# Mutating a minibinder against an anti-sigma factor antagonist

The target is an anti-sigma factor antagonist from Nitrospirota.

Target sequence: MAYTMEEFMNVTQEKRENVVVVHLAGRFDFGARKTFKDGLGEAMKEELPIVLNFGEVSFVDSSALGILVIAHQTLKSKKIPFSLVNPQPYVRQVLDLANVAKMIPIYQTIGEVPQMAVVSS

Starting binder sequence: QSLLEEMEKAGDNFIDLLKNSKDGSEETFDKLEDALDDYQEAKEKVKEAAESSEEEGSESSEELAEAAEIFDQEFLASLIKELKKLN

Every structure and every change in binding described here comes from computation, not from measurement.

## 1. Asparagine 87 to glutamine

Mutating the binder's asparagine 87 to glutamine seems to leave predicted affinity intact. Asn87, at the end of the chain, rests against target Lys102, whereas Gln87 only grazes target Lys76 and Lys102. The longer amide apparently adds nothing. The starting design remains the parent, the best design so far and the one on which the next mutation is made.

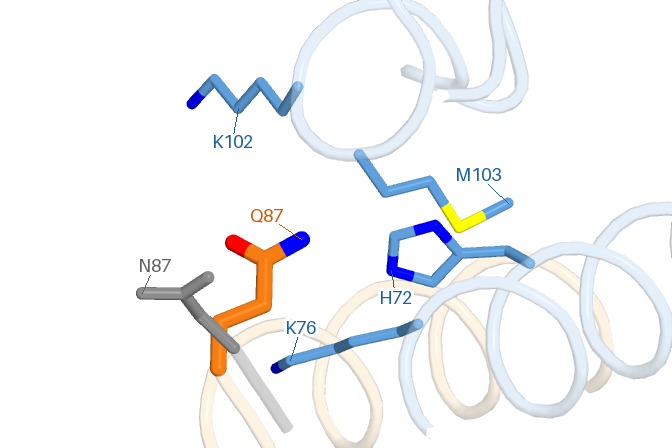
Asparagine 87 (gray) to glutamine (orange), with the old binder laid onto the new pose and target His72, Lys76, Lys102 and Met103 in blue. The close-ups each come from a single predicted structure, whose polar contacts are dashed; the text counts only contacts that most of the models share.

## 2. Glutamate 33 to lysine

Glutamate 33 to lysine is predicted to be detrimental to binding, relative to the parent. Glu33, on the binder's second helix, forms salt bridges with target Arg33 and Lys37. The variant cannot be placed on the target with confidence, so its contacts are unknown, but repulsion between positive charges is a reasonable inference. Glu33 stays.

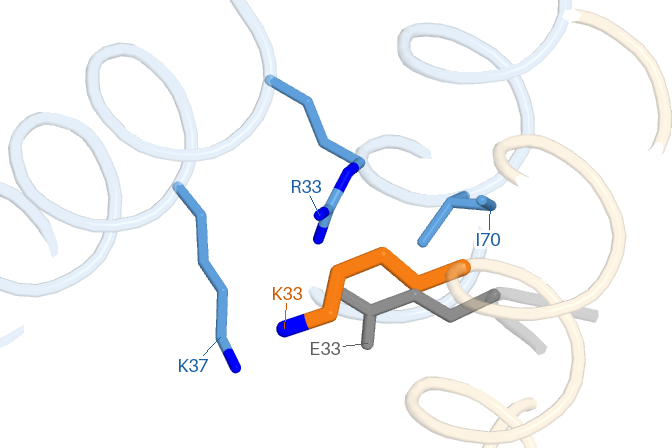
Glutamate 33 to lysine, with target Arg33, Lys37 and Ile70.

## 3. Glutamate 33 to glutamine

With glutamate 33 to glutamine, modelled binding deteriorates, and again no reliable pose emerges. Glutamine has nearly the shape of glutamate and can hydrogen bond, but it cannot form salt bridges with target Arg33 and Lys37. This suggests that the negative charge itself matters, and the parent keeps it.

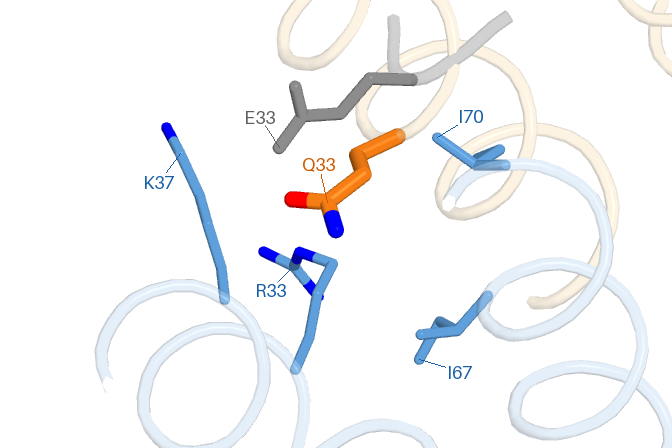
Glutamate 33 to glutamine, with target Arg33, Lys37, Ile67 and Ile70.

## 4. Glutamate 41 to leucine

Glutamate 41 to leucine seems to leave computed affinity unchanged. Neither side chain makes a lasting contact with the target from this position on helix 2, which probably explains why trading a charge for a hydrophobic group matters so little. The mutation is not kept.

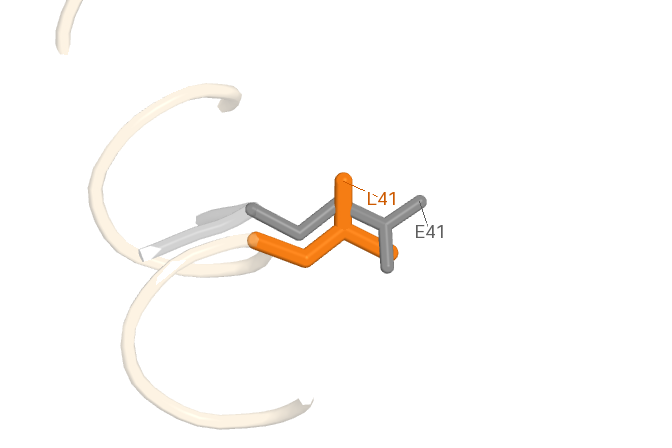
Glutamate 41 to leucine, with no target residue close enough to draw.

## 5. Aspartate 72 to histidine

Aspartate 72 to histidine is expected to harm binding. In the parent, Asp72 on helix 3 hydrogen bonds to target Ser62. The variant's placement is uncertain, but a bulkier, mostly neutral ring may be a poorer partner for the serine than a compact carboxylate. Asp72 is retained.

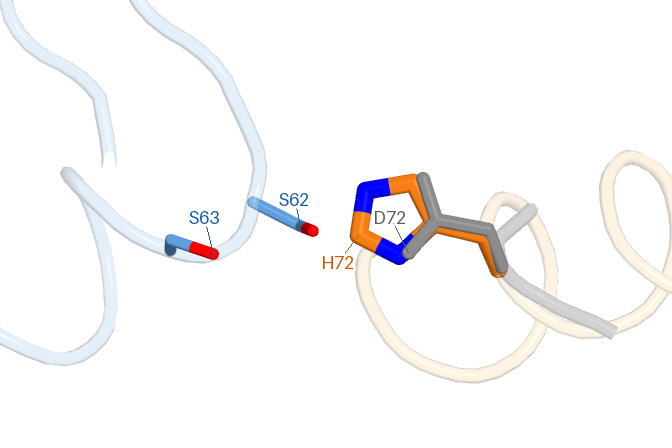
Aspartate 72 to histidine, with the variant laid onto the parent's pose beside target Ser62 and Ser63.

## 6. Glutamine 40 to arginine

On changing glutamine 40 to arginine, predicted binding falls below the parent's. Gln40, on helix 2, lies against target Phe30 and Ser63 and hydrogen bonds to that serine. No trustworthy complex is found for the variant. Arginine may be too long for the site, or its charge may be unwelcome, so Gln40 stays.

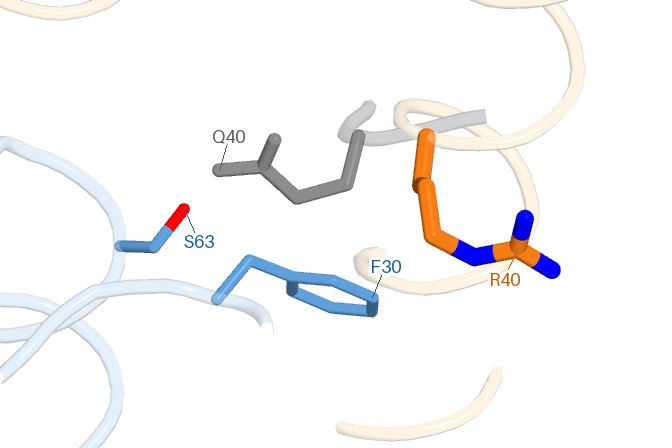
Glutamine 40 to arginine, with target Phe30 and Ser63.

## 7. Leucine 36 to arginine

Leucine 36 to arginine seems to diminish modelled affinity and is discarded. Leu36, on helix 2, covers a nonpolar patch formed by target Phe30, Gly66 and Ile67. The variant has no dependable pose, but burying a charge against such a surface would probably be costly, since the patch offers little to replace the water that arginine must shed.

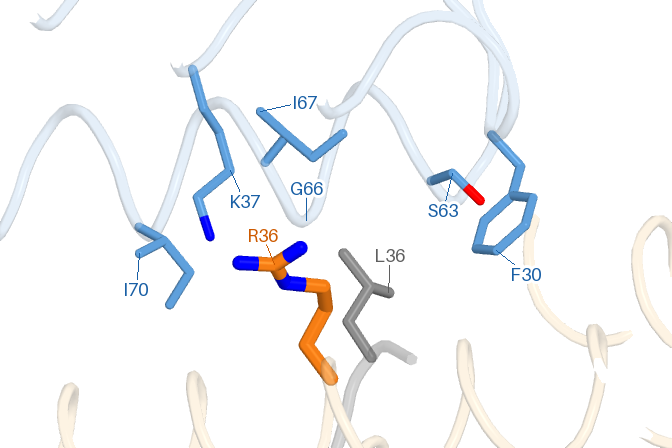
Leucine 36 to arginine, with target residues including Phe30, Gly66, Ile67 and Ile70.

## 8. Isoleucine 80 to valine

Isoleucine 80 to valine is predicted to be neutral for binding. Ile80, on helix 3, touches target Leu97 and Ala98, and the shorter valine keeps only Ala98. Elsewhere, binder Leu86 gains a backbone hydrogen bond to target Lys76, which may offset the loss. The parent is unchanged.

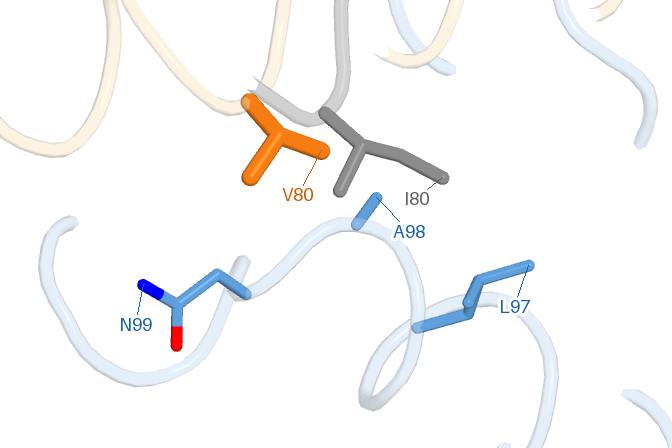
Isoleucine 80 to valine, with target Leu97, Ala98 and Asn99.

## 9. Phenylalanine 29 to histidine

With phenylalanine 29 to histidine, computed binding holds steady. Phe29, on helix 2, lies across target Gln73, Thr74 and Ser77. His29 instead hydrogen bonds to Thr74, while binder Glu33 loses its packing against target Lys37. This polar stretch of the target seems to accept either ring, and Phe29 stays.

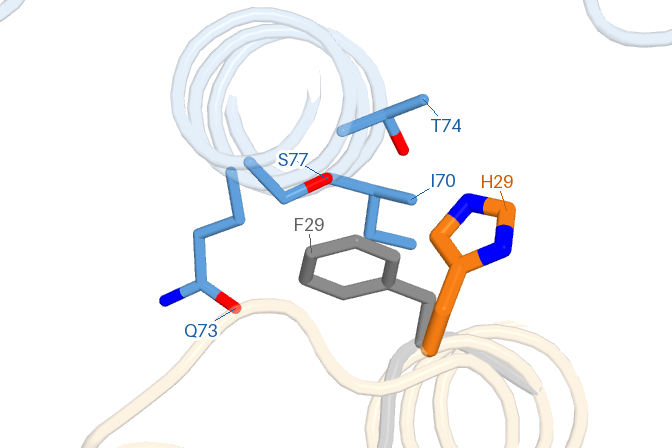
Phenylalanine 29 to histidine, with target Ile70, Gln73, Thr74 and Ser77.

## 10. Glutamate 33 to arginine

Glutamate 33 to arginine appears to lower predicted affinity, and the variant cannot be positioned reliably. Like lysine, arginine puts a positive charge where the parent pairs with target Arg33 and Lys37. Lysine, glutamine and arginine all lack the carboxylate, which is the simplest explanation for their shared result. Glu33 remains.

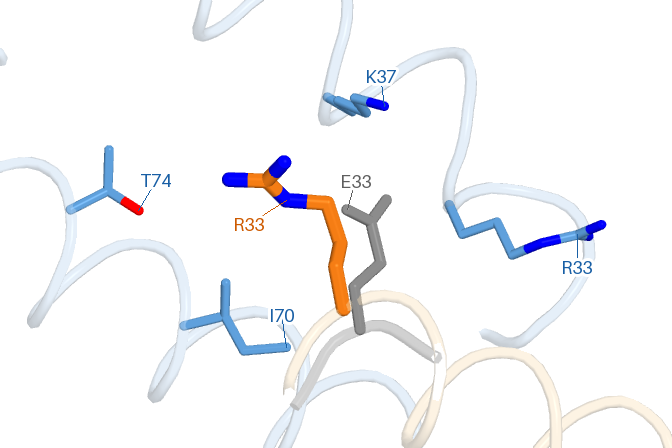
Glutamate 33 to arginine, with target Arg33, Lys37, Ile70 and Thr74.

## 11. Leucine 79 to alanine

Leucine 79 to alanine is predicted to benefit binding. Leu79, on helix 3, only brushes target Ser62, Leu65 and Gly66, whereas Ala79 sits against target Val69. Other binder residues gain contacts too: Phe14 reaches target Val69, Leu76 meets target Leu65, and Lys43 hydrogen bonds to target Ser62. Binder Asn87 loses its contact with target Lys102.

The leucine may have been acting as a spacer, contributing little itself while keeping its neighbors from settling onto the target. The Ala79 design becomes the parent.

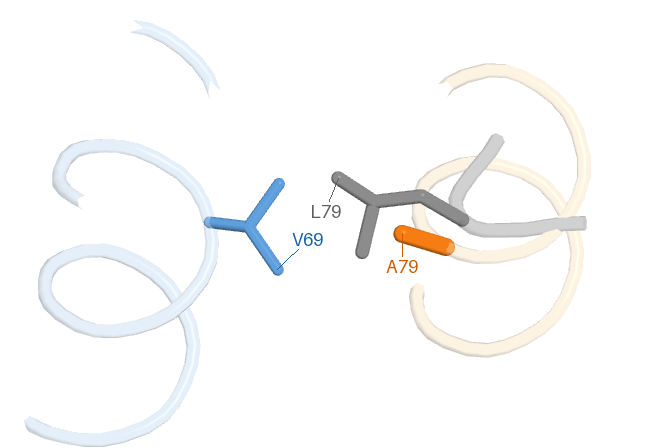
Leucine 79 to alanine, with the old binder laid onto the new pose beside target Val69.

## 12. Asparagine 87 to glutamine

On the new parent, asparagine 87 to glutamine again seems to preserve modelled affinity. Asn87 now leans on target Lys76, which Gln87 scarcely reaches. Binder Leu18, Leu36 and Ala79 lose contact with target Gln73, Ile70 and Val69, respectively, and the contacts do not explain why this costs so little. Asn87 stays.

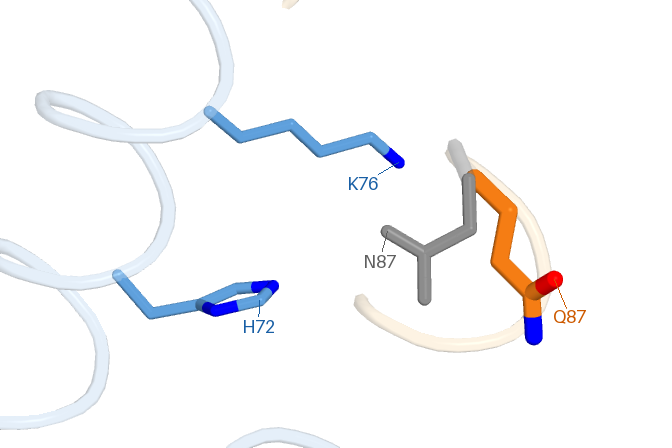
Asparagine 87 to glutamine, with target His72 and Lys76.

## 13. Leucine 76 to threonine

Leucine 76 to threonine is expected to weaken binding relative to the parent. Leu76, on helix 3, fits against target Ser62 and Leu65, while Thr76 only skims target Leu65 and Ala98. Binder Asp30 loses a salt bridge to target Lys37, and binder Leu18 and Ala79 come away from target Gln73 and Val69. Threonine's hydroxyl may be poorly suited to this largely nonpolar spot. The mutation is dropped.

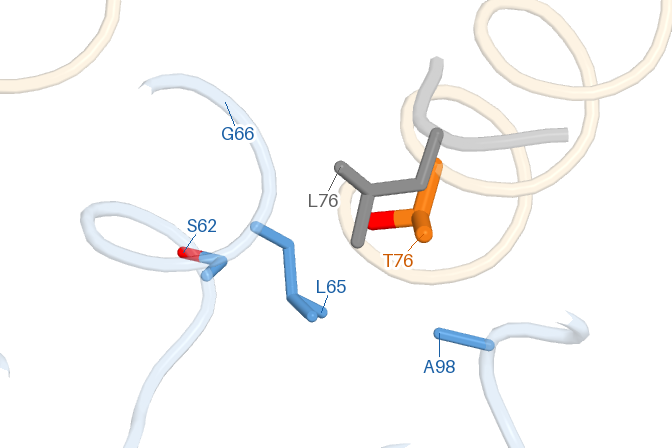
Leucine 76 to threonine, with target Ser62, Leu65, Gly66 and Ala98.

## 14. Leucine 83 to alanine

With leucine 83 to alanine, predicted binding improves greatly. Leu83, on helix 3, contacts target Val69, His72, Gln73 and Met103. Ala83 still touches His72 and Met103 and adds a backbone hydrogen bond to His72. Binder Leu86 now rests on target Gln73 and Lys76, and binder Asn87 hydrogen bonds to the backbone of target Lys102. In exchange, binder Phe29 leaves target Ser77, and binder Gln40 loses its hydrogen bond to target Ser63.

The smaller side chain plausibly lets the end of helix 3 approach more closely. A residue can look well packed and still be too large for its site. This design, carrying Ala79 and Ala83, becomes the parent.

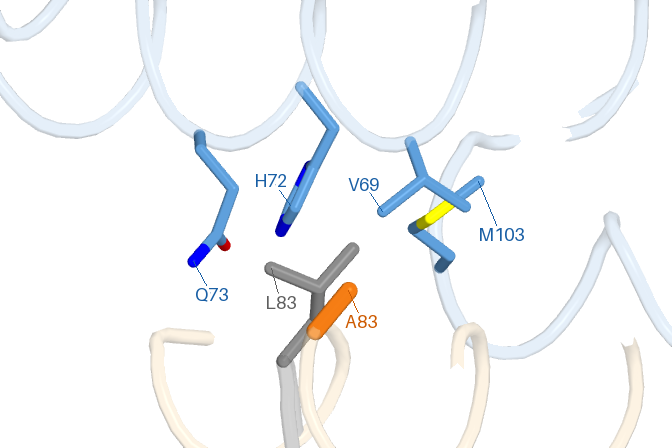
Leucine 83 to alanine, with target Val69, His72, Gln73 and Met103.

## 15. Tyrosine 39 to histidine

Tyrosine 39 to histidine seems to reduce computed affinity, although neither residue on helix 2 touches the target consistently. Binder Gln40 regains its hydrogen bond to target Ser63, while binder Ile80 and Leu86 lose contact with target Val100 and Lys76, respectively. The effect may be indirect, but the contacts give no clear cause. Tyr39 is kept.

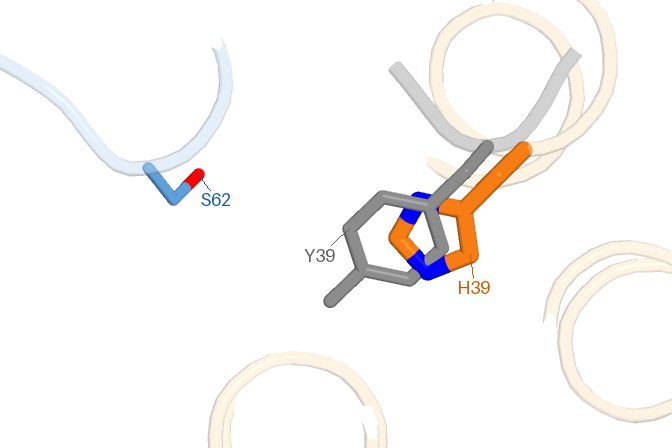
Tyrosine 39 to histidine, with target Ser62.

## 16. Isoleucine 80 to valine

Isoleucine 80 to valine is predicted to be neutral on this parent too. Ile80 now contacts target Ala98, Asn99, Val100 and Met103, of which valine keeps Asn99 and Met103. Either branched hydrophobic residue appears adequate here, so the parent stands.

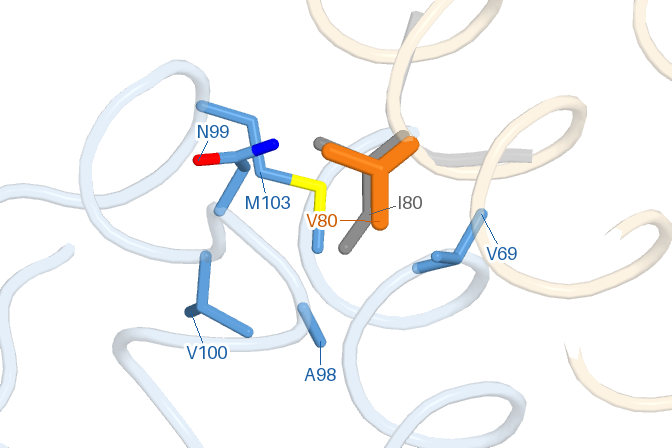
Isoleucine 80 to valine, with target Val69, Ala98, Asn99, Val100 and Met103.

## 17. Aspartate 37 to tryptophan

With aspartate 37 to tryptophan, modelled binding stays level with the parent's. Asp37, on helix 2, touches target Phe30 and forms a salt bridge with target Arg33. Trp37 keeps only the Phe30 contact. Either this salt bridge is worth little or aromatic packing makes up for it. Asp37 stays.

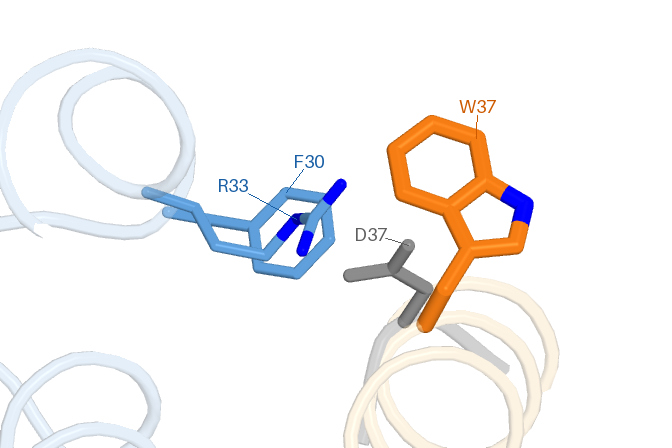
Aspartate 37 to tryptophan, with target Phe30 and Arg33.

## 18. Leucine 76 to valine

Leucine 76 to valine seems to enhance predicted affinity and is kept. Val76 touches target Ser62 and Leu65, just as leucine does. Binder Phe29 returns to target Ser77, binder Gln40 recovers its hydrogen bond to target Ser63, and binder Lys84 meets target Met103. Binder Asp30 loses its salt bridge with target Lys37, and binder Ile80 leaves target Asn99.

Valine resembles the threonine of step 13, with a methyl in place of the hydroxyl. The contrast suggests that the site favors a compact side chain provided it is nonpolar, although the two parents also differ at position 83.

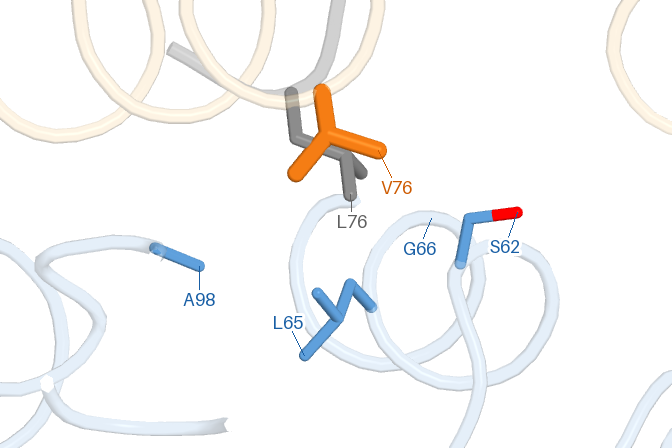
Leucine 76 to valine, with target Ser62, Leu65, Gly66 and Ala98.

## The resulting design

The best design combines leucine 79 to alanine, leucine 83 to alanine and leucine 76 to valine. It is predicted to bind far better than the starting design, and its interface is modelled with confidence.

Final binder sequence: QSLLEEMEKAGDNFIDLLKNSKDGSEETFDKLEDALDDYQEAKEKVKEAAESSEEEGSESSEELAEAAEIFDQEFVASAIKEAKKLN

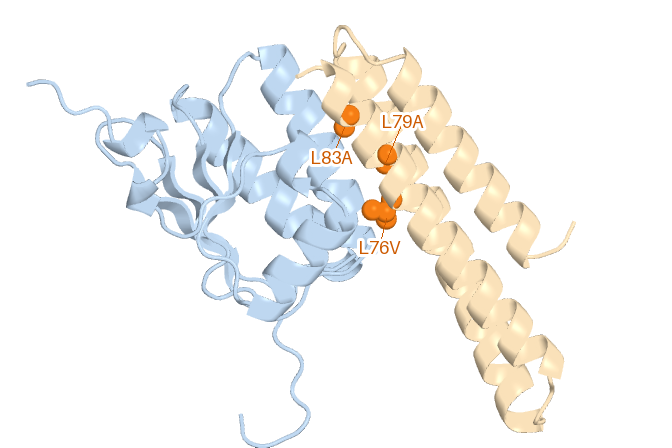
The final complex, with the target pale blue, the binder pale orange and the mutated side chains Val76, Ala79 and Ala83 as orange spheres.

## What this target wants from a binder

The predictions favor a nonpolar center over the target helix that carries Gly66, Ile67, Val69 and Ile70, supplied by binder Phe14, Leu18, Leu32 and Leu36. On helix 3 they favor small nonpolar side chains, with valine at 76 and alanine at 79 and 83. These probably allow a closer fit, in which binder Lys84, Leu86 and Asn87 also engage the target. Position 80 accepts isoleucine or valine.

Around that center, the predictions favor a negative charge at binder position 33, facing target Lys37, along with glutamine at 40 for target Ser63 and aspartate at 72 for target Ser62. Binder positions 29, 37, 41 and 87 tolerate the replacements tried.

The changes predicted to weaken binding, and so best avoided, are removing the charge at binder position 33, placing arginine at 36 or 40, placing histidine at 39 or 72, and using the polar threonine at 76. Leucine at 76, 79 and especially 83 appears to be more bulk than this surface wants.